# Minibinder substitutions against a Uma2 family endonuclease

The target is a Uma2 family endonuclease from Cyanophyceae.

Target sequence: MIATQQPSRFTPQEYLVWEEQQSLRYEYFDGEVFAMTYGTLPHADIALNIASILRGPLRGRCKVRNSDANVGITDEGPFVYPDVSITCDPSYYSGLSCASYNTIEYTCSGRWCNP

Starting binder: GNQILIFIAGPIILVRSKDERLREEIVEILKNNQKEITGTPEPVPIPVIPEEKIHKFLLENRGKYRYRLQ

The two are predicted to dock like this:
């Protein structure tokens, strides 16, 4: 009987470190990792239009980001890339936010940039 | 956190936020500008998914909202 090493389940922290080194983007759910596909041009246009419409009313109060921002629903995941994300936490405006692995339930900490 | 997340999943624009007042403001802005957003006059549903169901929703729809258009 051969013991299998698959599937390898990532912890949240192992995943975030691993994904940072990849040339593709992924999503993370309960230890499992899924490769993302690229969006269509119309999808990209709609996402840009949403961000554009929100920037004016939210200027000075919140930062509006495109789909390159990794977001954790909790600090243990899932980790996803919303089409648009908005943060109104003033600590993020410092420009030292860890955009590639922010979790939604904390300001960045340690390797994850806790202010 | 208080991040507001917007996902375009085919004909819907999902808005997620724990901050109810800010969420309502954003949804209203999106509703009032849907033609500019989508390029069509037909309104697009903007559902709000309960926090306790967001994990299941995202898992079941992973990959769909990145390359889907209406």
């Amino acid at each position: 009987m051969i013991a299998t090493q698959q599937p390898s389940r990532f912890t949240p922290q192992e995943y975030l470190v691993w994904e940072e080194q990849q040339s593709l983007r992924y999503e993370y759910f309960d230890g499992e990792v899924f490769a993302m596909t690229y969006g269509t041009l119309p999808h990209a246009d709609i996402a840009l239009n949403i961000a554009s419409i929100l920037r004016g009313p939210l200027r000075g109060r919140c930062k509006v980001r495109n789909s390159d921002a990794n977001v954790g629903i909790t600090d243990e995941g899932p980790f996803v890339y919303p089409d648009v994300s908005i943060t109104c936490d003033p600590s993020y405006y410092s420009g030292l936010s860890c955009a590639s692995y922010n979790t939604i339930e904390y300001t960045c900490s340690g390797r994850w940039c806790n202010p | 956190g208080n991040q507001i997340l917007i996902f375009i999943a085919g004909p819907i624009i999902l808005v997620r936020s724990k901050d109810e007042r800010l969420r309502e403001e954003i949804v209203e802005i999106l509703k009032n500008n849907q033609k500019e957003i989508t390029g069509t006059p037909e309104p697009v549903p903007i559902p709000v998914i309960p926090e306790e169901k967001i994990h299941k929703f995202l898992l079941e729809n992973r990959g769909k909202y990145r390359y889907r258009l209406q």

All structures and binding outcomes described here are computed, and none has been measured.

## The binder's first helix and second strand

The first design, p.Ile37Leu + p.Gln70Leu, is level in the prediction with the reference, meaning the best binder so far, here the starting one. Leucine, an isomer of isoleucine, keeps position 37 against target Ile50 and Ile53 and preserves its backbone hydrogen bond to target Asn49. Neither residue at binder position 70 makes a lasting contact.

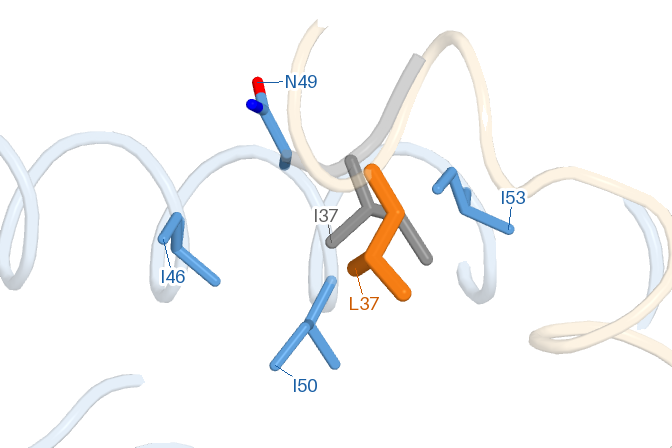
The p.Ile37Leu site beside target Ile46, Asn49, Ile50 and Ile53, with the old side chain gray, the new one orange and target residues blue. The close-ups each come from a single predicted structure, whose polar contacts are dashed; a bond that most other predictions lack is treated as absent in the text.

With p.Ile29Val + p.Glu36Met, expected affinity is about the same. The shorter valine still reaches target Leu54 but no longer Pro57. Methionine keeps the backbone hydrogen bond to target Asn49 and the contact with Ile53, and adds packing against Asn49. Neither substitution is retained.

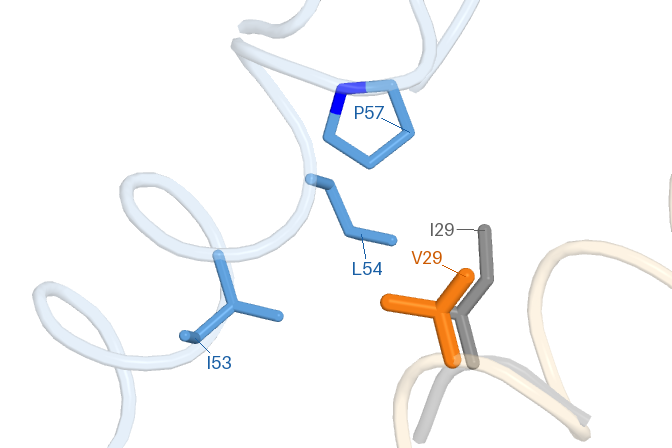
Substitution p.Ile29Val with target Ile53, Leu54 and Pro57.

The modelled interface holds steady under p.Ile12Ala. In this pose, position 12 on the binder's second strand has no stable target contact with either side chain, which probably explains why trimming it matters little. The reference stays.

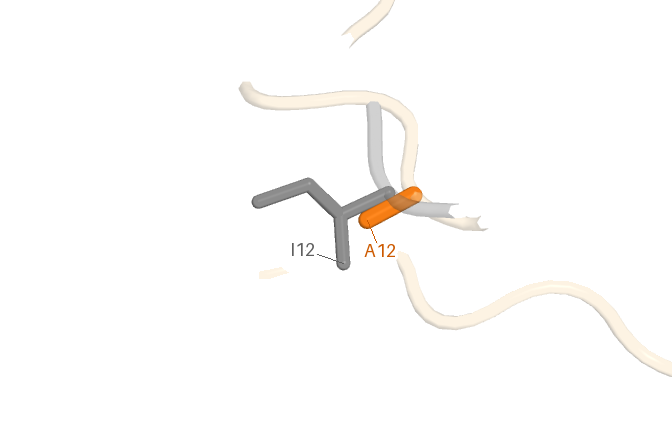
Substitution p.Ile12Ala, with no target residue near enough to show.

## Both helices and the C-terminal loop

Substitution p.Leu58Glu leaves the prediction essentially unchanged. Binder Leu58, on the second helix, lies against a hydrophobic patch of target Phe29, Ile73 and Val80, which the charged glutamate gives up. The pose shifts, and binder Asn2 gains backbone hydrogen bonding and packing with target Cys88, possibly compensating. Leucine stays in the reference.

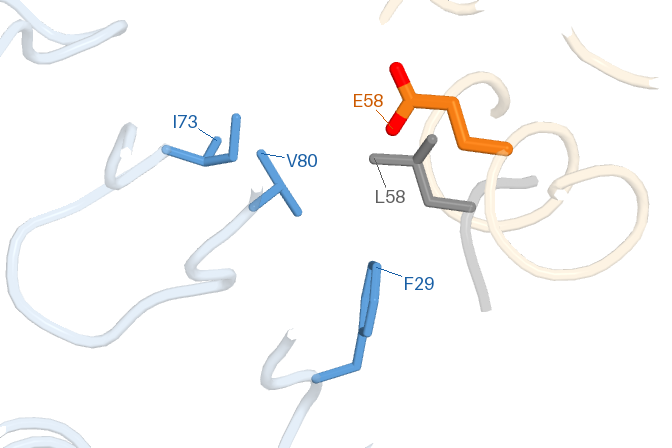
Substitution p.Leu58Glu with target Phe29, Ile73 and Val80.

The design carrying p.Ile26Gln comes out behind in the prediction. Binder Ile26, on the first helix, rests against target Leu54. Glutamine keeps that contact and also reaches target Leu58, but a polar amide between leucines probably sheds water without finding a hydrogen-bond partner in return.

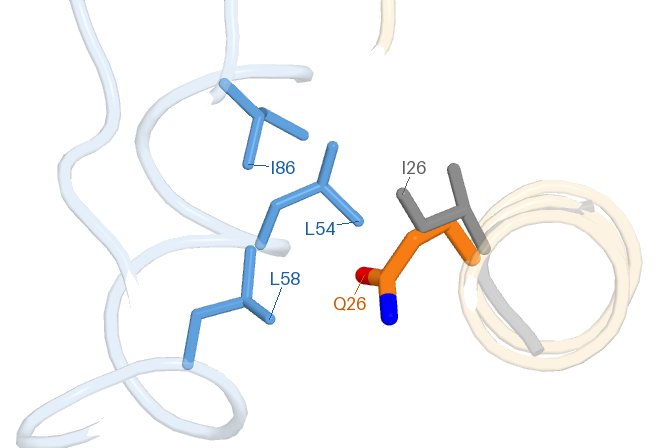
Substitution p.Ile26Gln with target Leu54, Leu58 and Ile86.

Together, p.Lys18Phe + p.Leu58Glu are expected to reduce affinity. Phenylalanine brings a previously uninvolved binder loop position onto target Ile73, while Glu58 only grazes target Phe29. The pose moves, and binder His55 loses its contacts with target Asp30 and Pro78. Since p.Leu58Glu alone is neutral, the cost plausibly comes from Phe18 or from the combination.

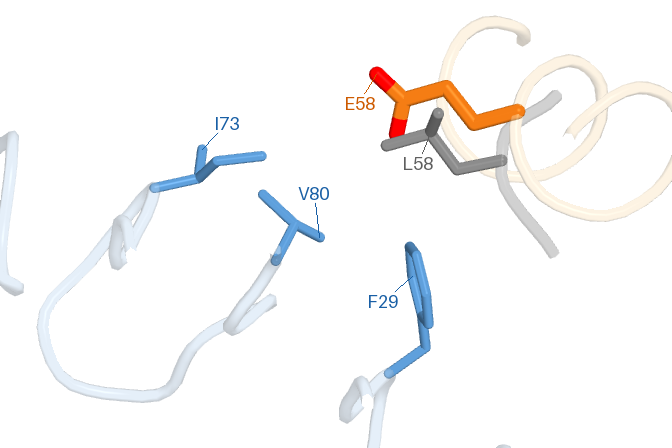
Substitution p.Leu58Glu with target Phe29, Ile73 and Val80.

For p.Arg66Met, the prediction shows no clear difference. Arg66, in the binder's C-terminal loop, lies against target Met36 and Tyr81, hydrogen-bonds to the Tyr81 backbone and forms a salt bridge with Asp83. Methionine replaces all this with a faint touch on target His43, suggesting that these interactions contribute little overall. The reference keeps arginine.

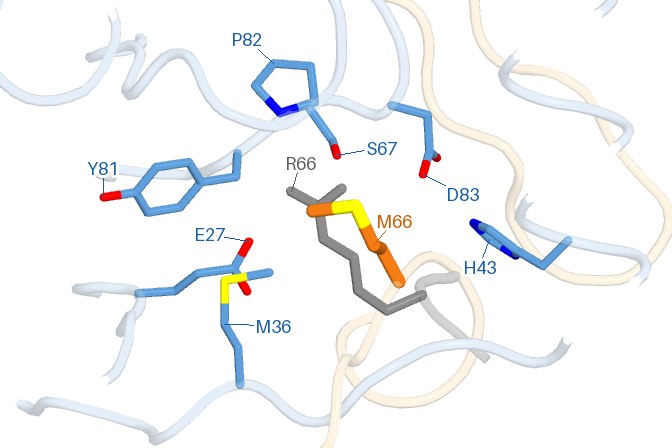
Substitution p.Arg66Met amid target Glu27, Met36, His43, Tyr81, Pro82 and Asp83.

## The first helix and the strands

Substitution p.Leu22Glu comes out ahead in the prediction and becomes the reference. Leu22, early in the binder's first helix, only brushes target Leu58 and Cys88, and glutamate only brushes Cys88. A few packing contacts elsewhere disappear, so the contacts do not explain the gain. A charged residue may simply suit this marginal position better than a hydrophobic one with little to bury against.

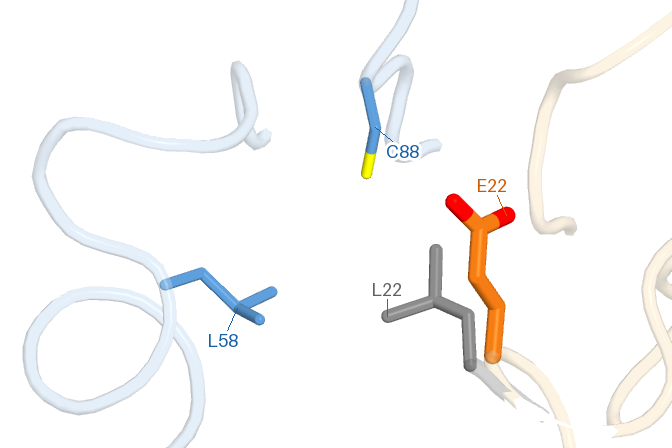
Substitution p.Leu22Glu with target Leu58 and Cys88.

The modelled interface deteriorates sharply with p.Glu22Leu + p.Arg23Lys. The restored leucine packs against target Cys88, binder Ile6 and Ile26 gain contact with target Ile86, and position 23 stays out of contact. This added packing does not account for the drop. Its direction agrees with the preference for Glu22, although a share from Lys23 cannot be excluded.

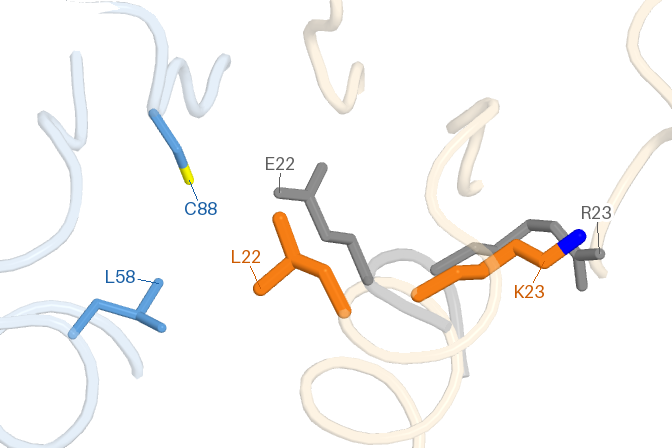
Substitutions p.Glu22Leu + p.Arg23Lys, shown with target Leu58 and Cys88.

On the Glu22 reference, p.Ile12Ala again makes no appreciable difference to expected affinity. Neither side chain engages the target, and although binder Leu58 regains target Val80, the reference is unchanged.

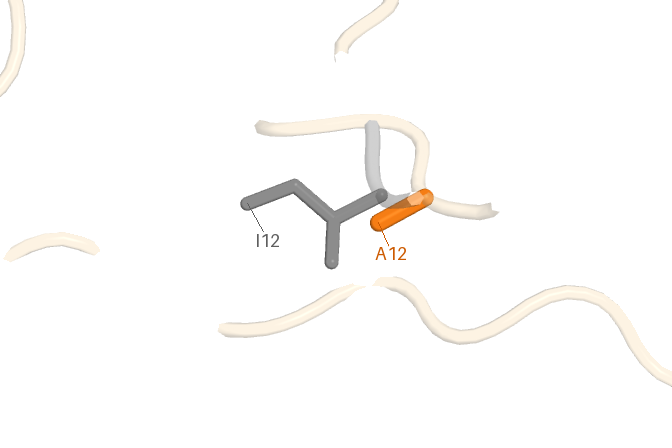
Substitution p.Ile12Ala, with no target residue within drawing range.

The pair p.Ile8Leu + p.Leu69Phe falls behind in the prediction. Ile8, on the binder's first strand, occupies a pocket of target His43, Ile46, Ala47, Ile50 and Asp83. Leucine keeps the backbone hydrogen bond to Asp83 and most of the packing, but loses Ile50. Phe69 reaches target Ile46, which Leu69 does not steadily contact in this reference. The pocket may prefer isoleucine's shape, or phenylalanine may crowd its rim; neither substitution is tested alone.

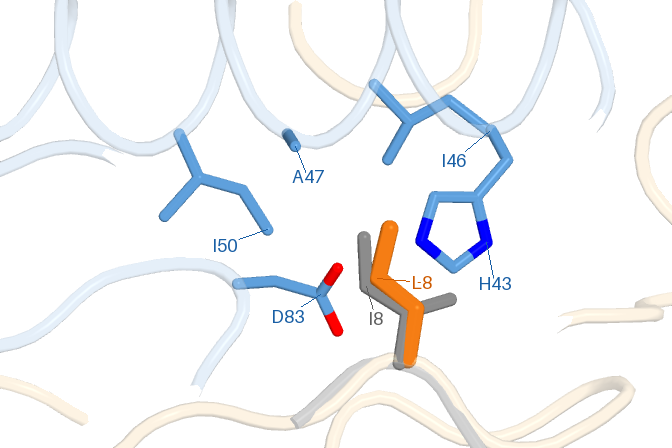
Substitution p.Ile8Leu with target His43, Ile46, Ala47, Ile50 and Asp83.

A large reduction in affinity is expected from p.Asn2Val + p.Ile37Trp. Binder Asn2 skims target Asp89, and valine extends that light contact across Ile86, Thr87 and Cys88. Tryptophan adds target Ile46 and Asn49 to the packing on Ile50 and Ile53, but binder positions 36 and 37 both lose their backbone hydrogen bonds to Asn49. The bulky ring may push the helix end away, whereas the smaller leucine preserves those bonds, though Val2 could also contribute.

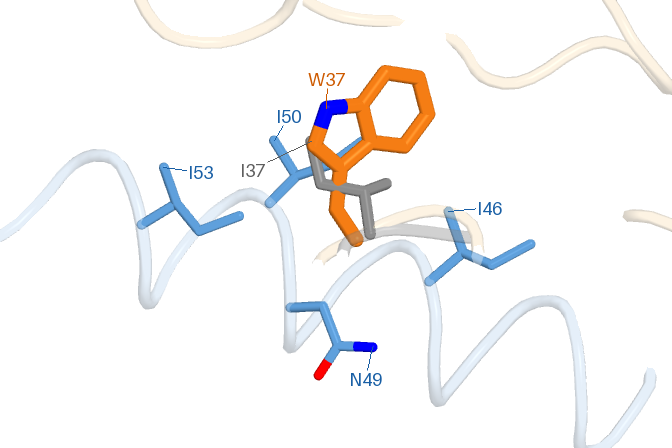
Substitution p.Ile37Trp with target Ile46, Asn49, Ile50 and Ile53.

## The second helix and neighboring contacts

Reversing a charge with p.Lys53Glu leaves the modelled interface about as good as before. This position on the binder's second helix has no persistent target contact in either form. Binder Ile37 loses target Ile50 without evident cost, and the reference keeps lysine.

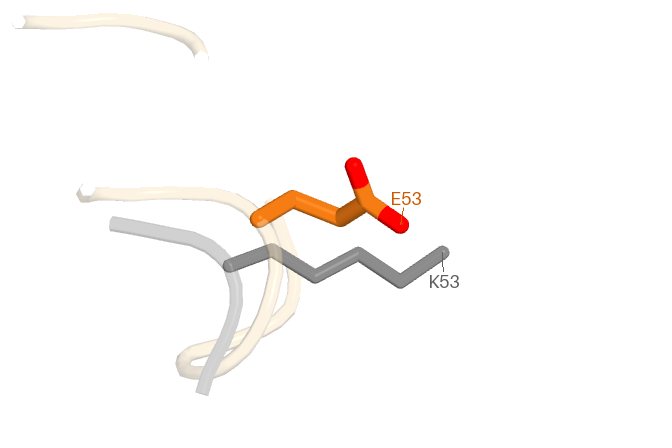
Substitution p.Lys53Glu, with no target residue close enough to appear.

The design with p.Glu25Tyr + p.Arg62Leu roughly ties with the reference in the prediction and is not carried forward. Tyrosine exchanges binder Glu25's salt bridge to target Arg61 for a hydrogen bond. Leucine retains Arg62's contact with target Phe29 but loses Phe34, and the pose shifts. Neither original charge appears essential in this combination.

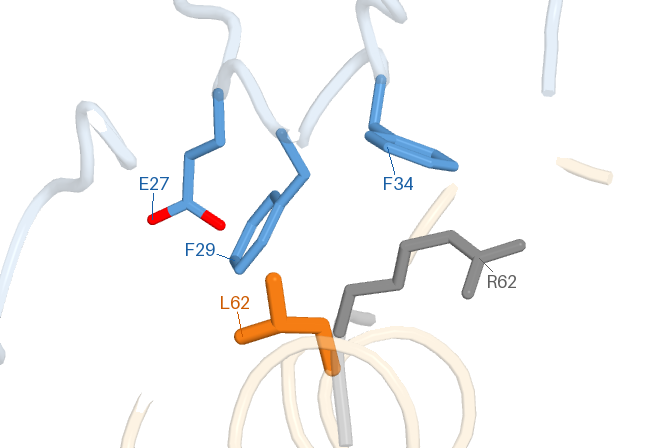
Substitution p.Arg62Leu with target Glu27, Phe29 and Phe34.

The modelled interface improves with p.Pro11Ile + p.His55Glu, and this design becomes the reference. Glu55 keeps histidine's packing against target Pro78 but loses the hydrogen bond to target Asp30. Binder Pro11 has no steady contact, whereas Ile11 fills the pocket of target His43, Ile46, Ala47, Ile50 and Asp83 previously held by binder Ile8. The pose changes so that the binder's second strand replaces its first in pairing with the target strand at Val84 to Ile86.

Proline lacks a backbone NH and fits strands poorly, while β-branched isoleucine favors them and offers hydrophobic bulk. That could explain the rearrangement, but the gain belongs to the pair, since neither substitution is isolated.

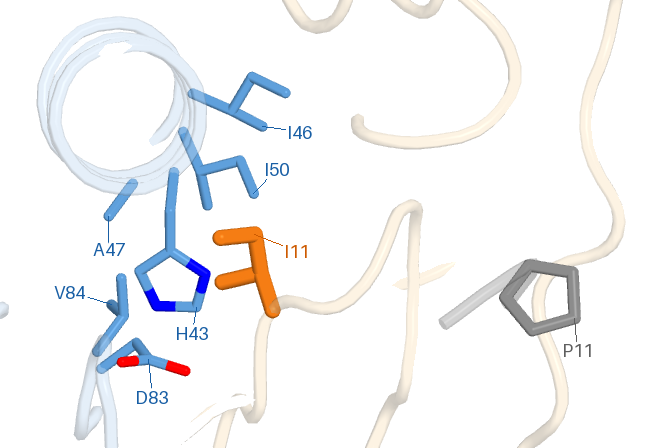
Substitution p.Pro11Ile with target His43, Ile46, Ala47, Ile50, Asp83 and Val84, the old binder laid onto the new pose.

## The second strand and first helix

Expected affinity hardly moves with p.Leu14Ile. Binder Leu14 now forms backbone hydrogen bonds with target Val84 and Ile86 and lies against Val71, Ile73 and Pro82. Isoleucine loses only Ile73, and the intact strand pairing probably explains the tolerance. The reference keeps leucine.

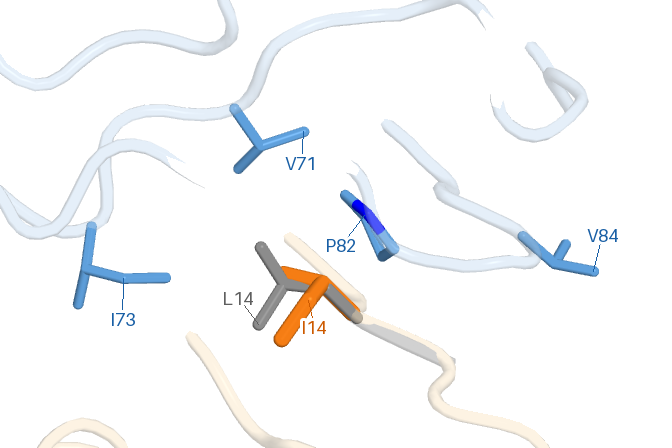
Substitution p.Leu14Ile with target Val71, Ile73, Pro82 and Val84.

Substitution p.Leu30Asp comes out far behind in the prediction, which no longer yields a reliable binding pose. Binder Leu30 sits against Ile50 and Leu54 on the target helix. Aspartate would put a short, charged side chain on that hydrophobic face, probably sacrificing packing and burying an unpaired charge.

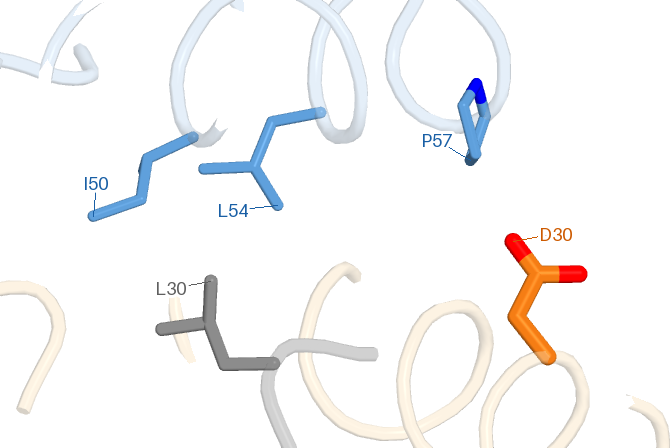
Substitution p.Leu30Asp with target Ile50, Leu54 and Pro57, the variant laid onto the reference pose.

## What the target asks of a binder

The best design carries p.Pro11Ile + p.Leu22Glu + p.His55Glu. It is far ahead of the starting binder in the prediction, with a confidently modelled interface.

Final binder: GNQILIFIAGIIILVRSKDEREREEIVEILKNNQKEITGTPEPVPIPVIPEEKIEKFLLENRGKYRYRLQ

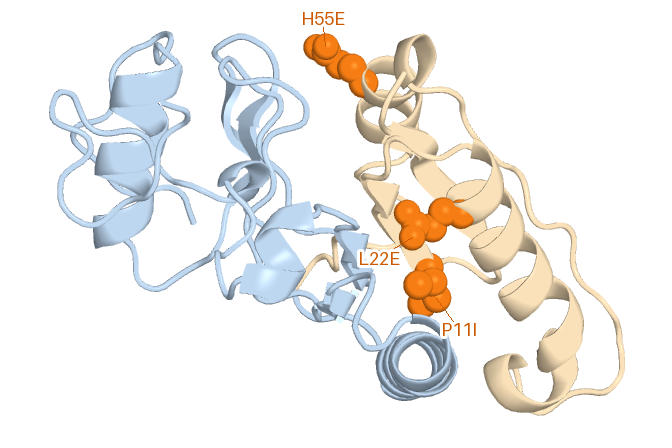
The whole final complex, with the target pale blue, the binder pale orange and side chains that differ from the start as orange spheres.

The predictions favor a binder strand that pairs with the target backbone between Asp83 and Cys88, here through binder Ile12, Leu14 and Arg16. Isoleucine occupies the pocket of target His43, Ile46, Ala47 and Ile50 in both arrangements, finally from binder position 11. Position 14 accepts leucine or isoleucine. The tolerance for alanine at position 12 comes from the earlier pose and may not carry over.

Against the target helix bearing Ile50, Ile53 and Leu54, the predictions favor aliphatic side chains at binder positions 26, 30 and 37, with the backbone of positions 36 and 37 hydrogen-bonded to target Asn49. They argue against polar or charged residues at 26 and 30 and, less certainly, a bulky aromatic at 37.

At the rim, glutamate is favored over leucine at binder position 22, and in the final model it joins binder Glu25 in forming salt bridges with target Arg61. Binder Leu58 covers target Phe29, Ile73 and Val80, and binder Arg66 makes polar contacts nearby, but both are replaceable in the earlier pose. Extra contact alone is a poor guide: the predictions favor hydrophobic side chains that fit the central surface while leaving the backbone hydrogen bonds intact.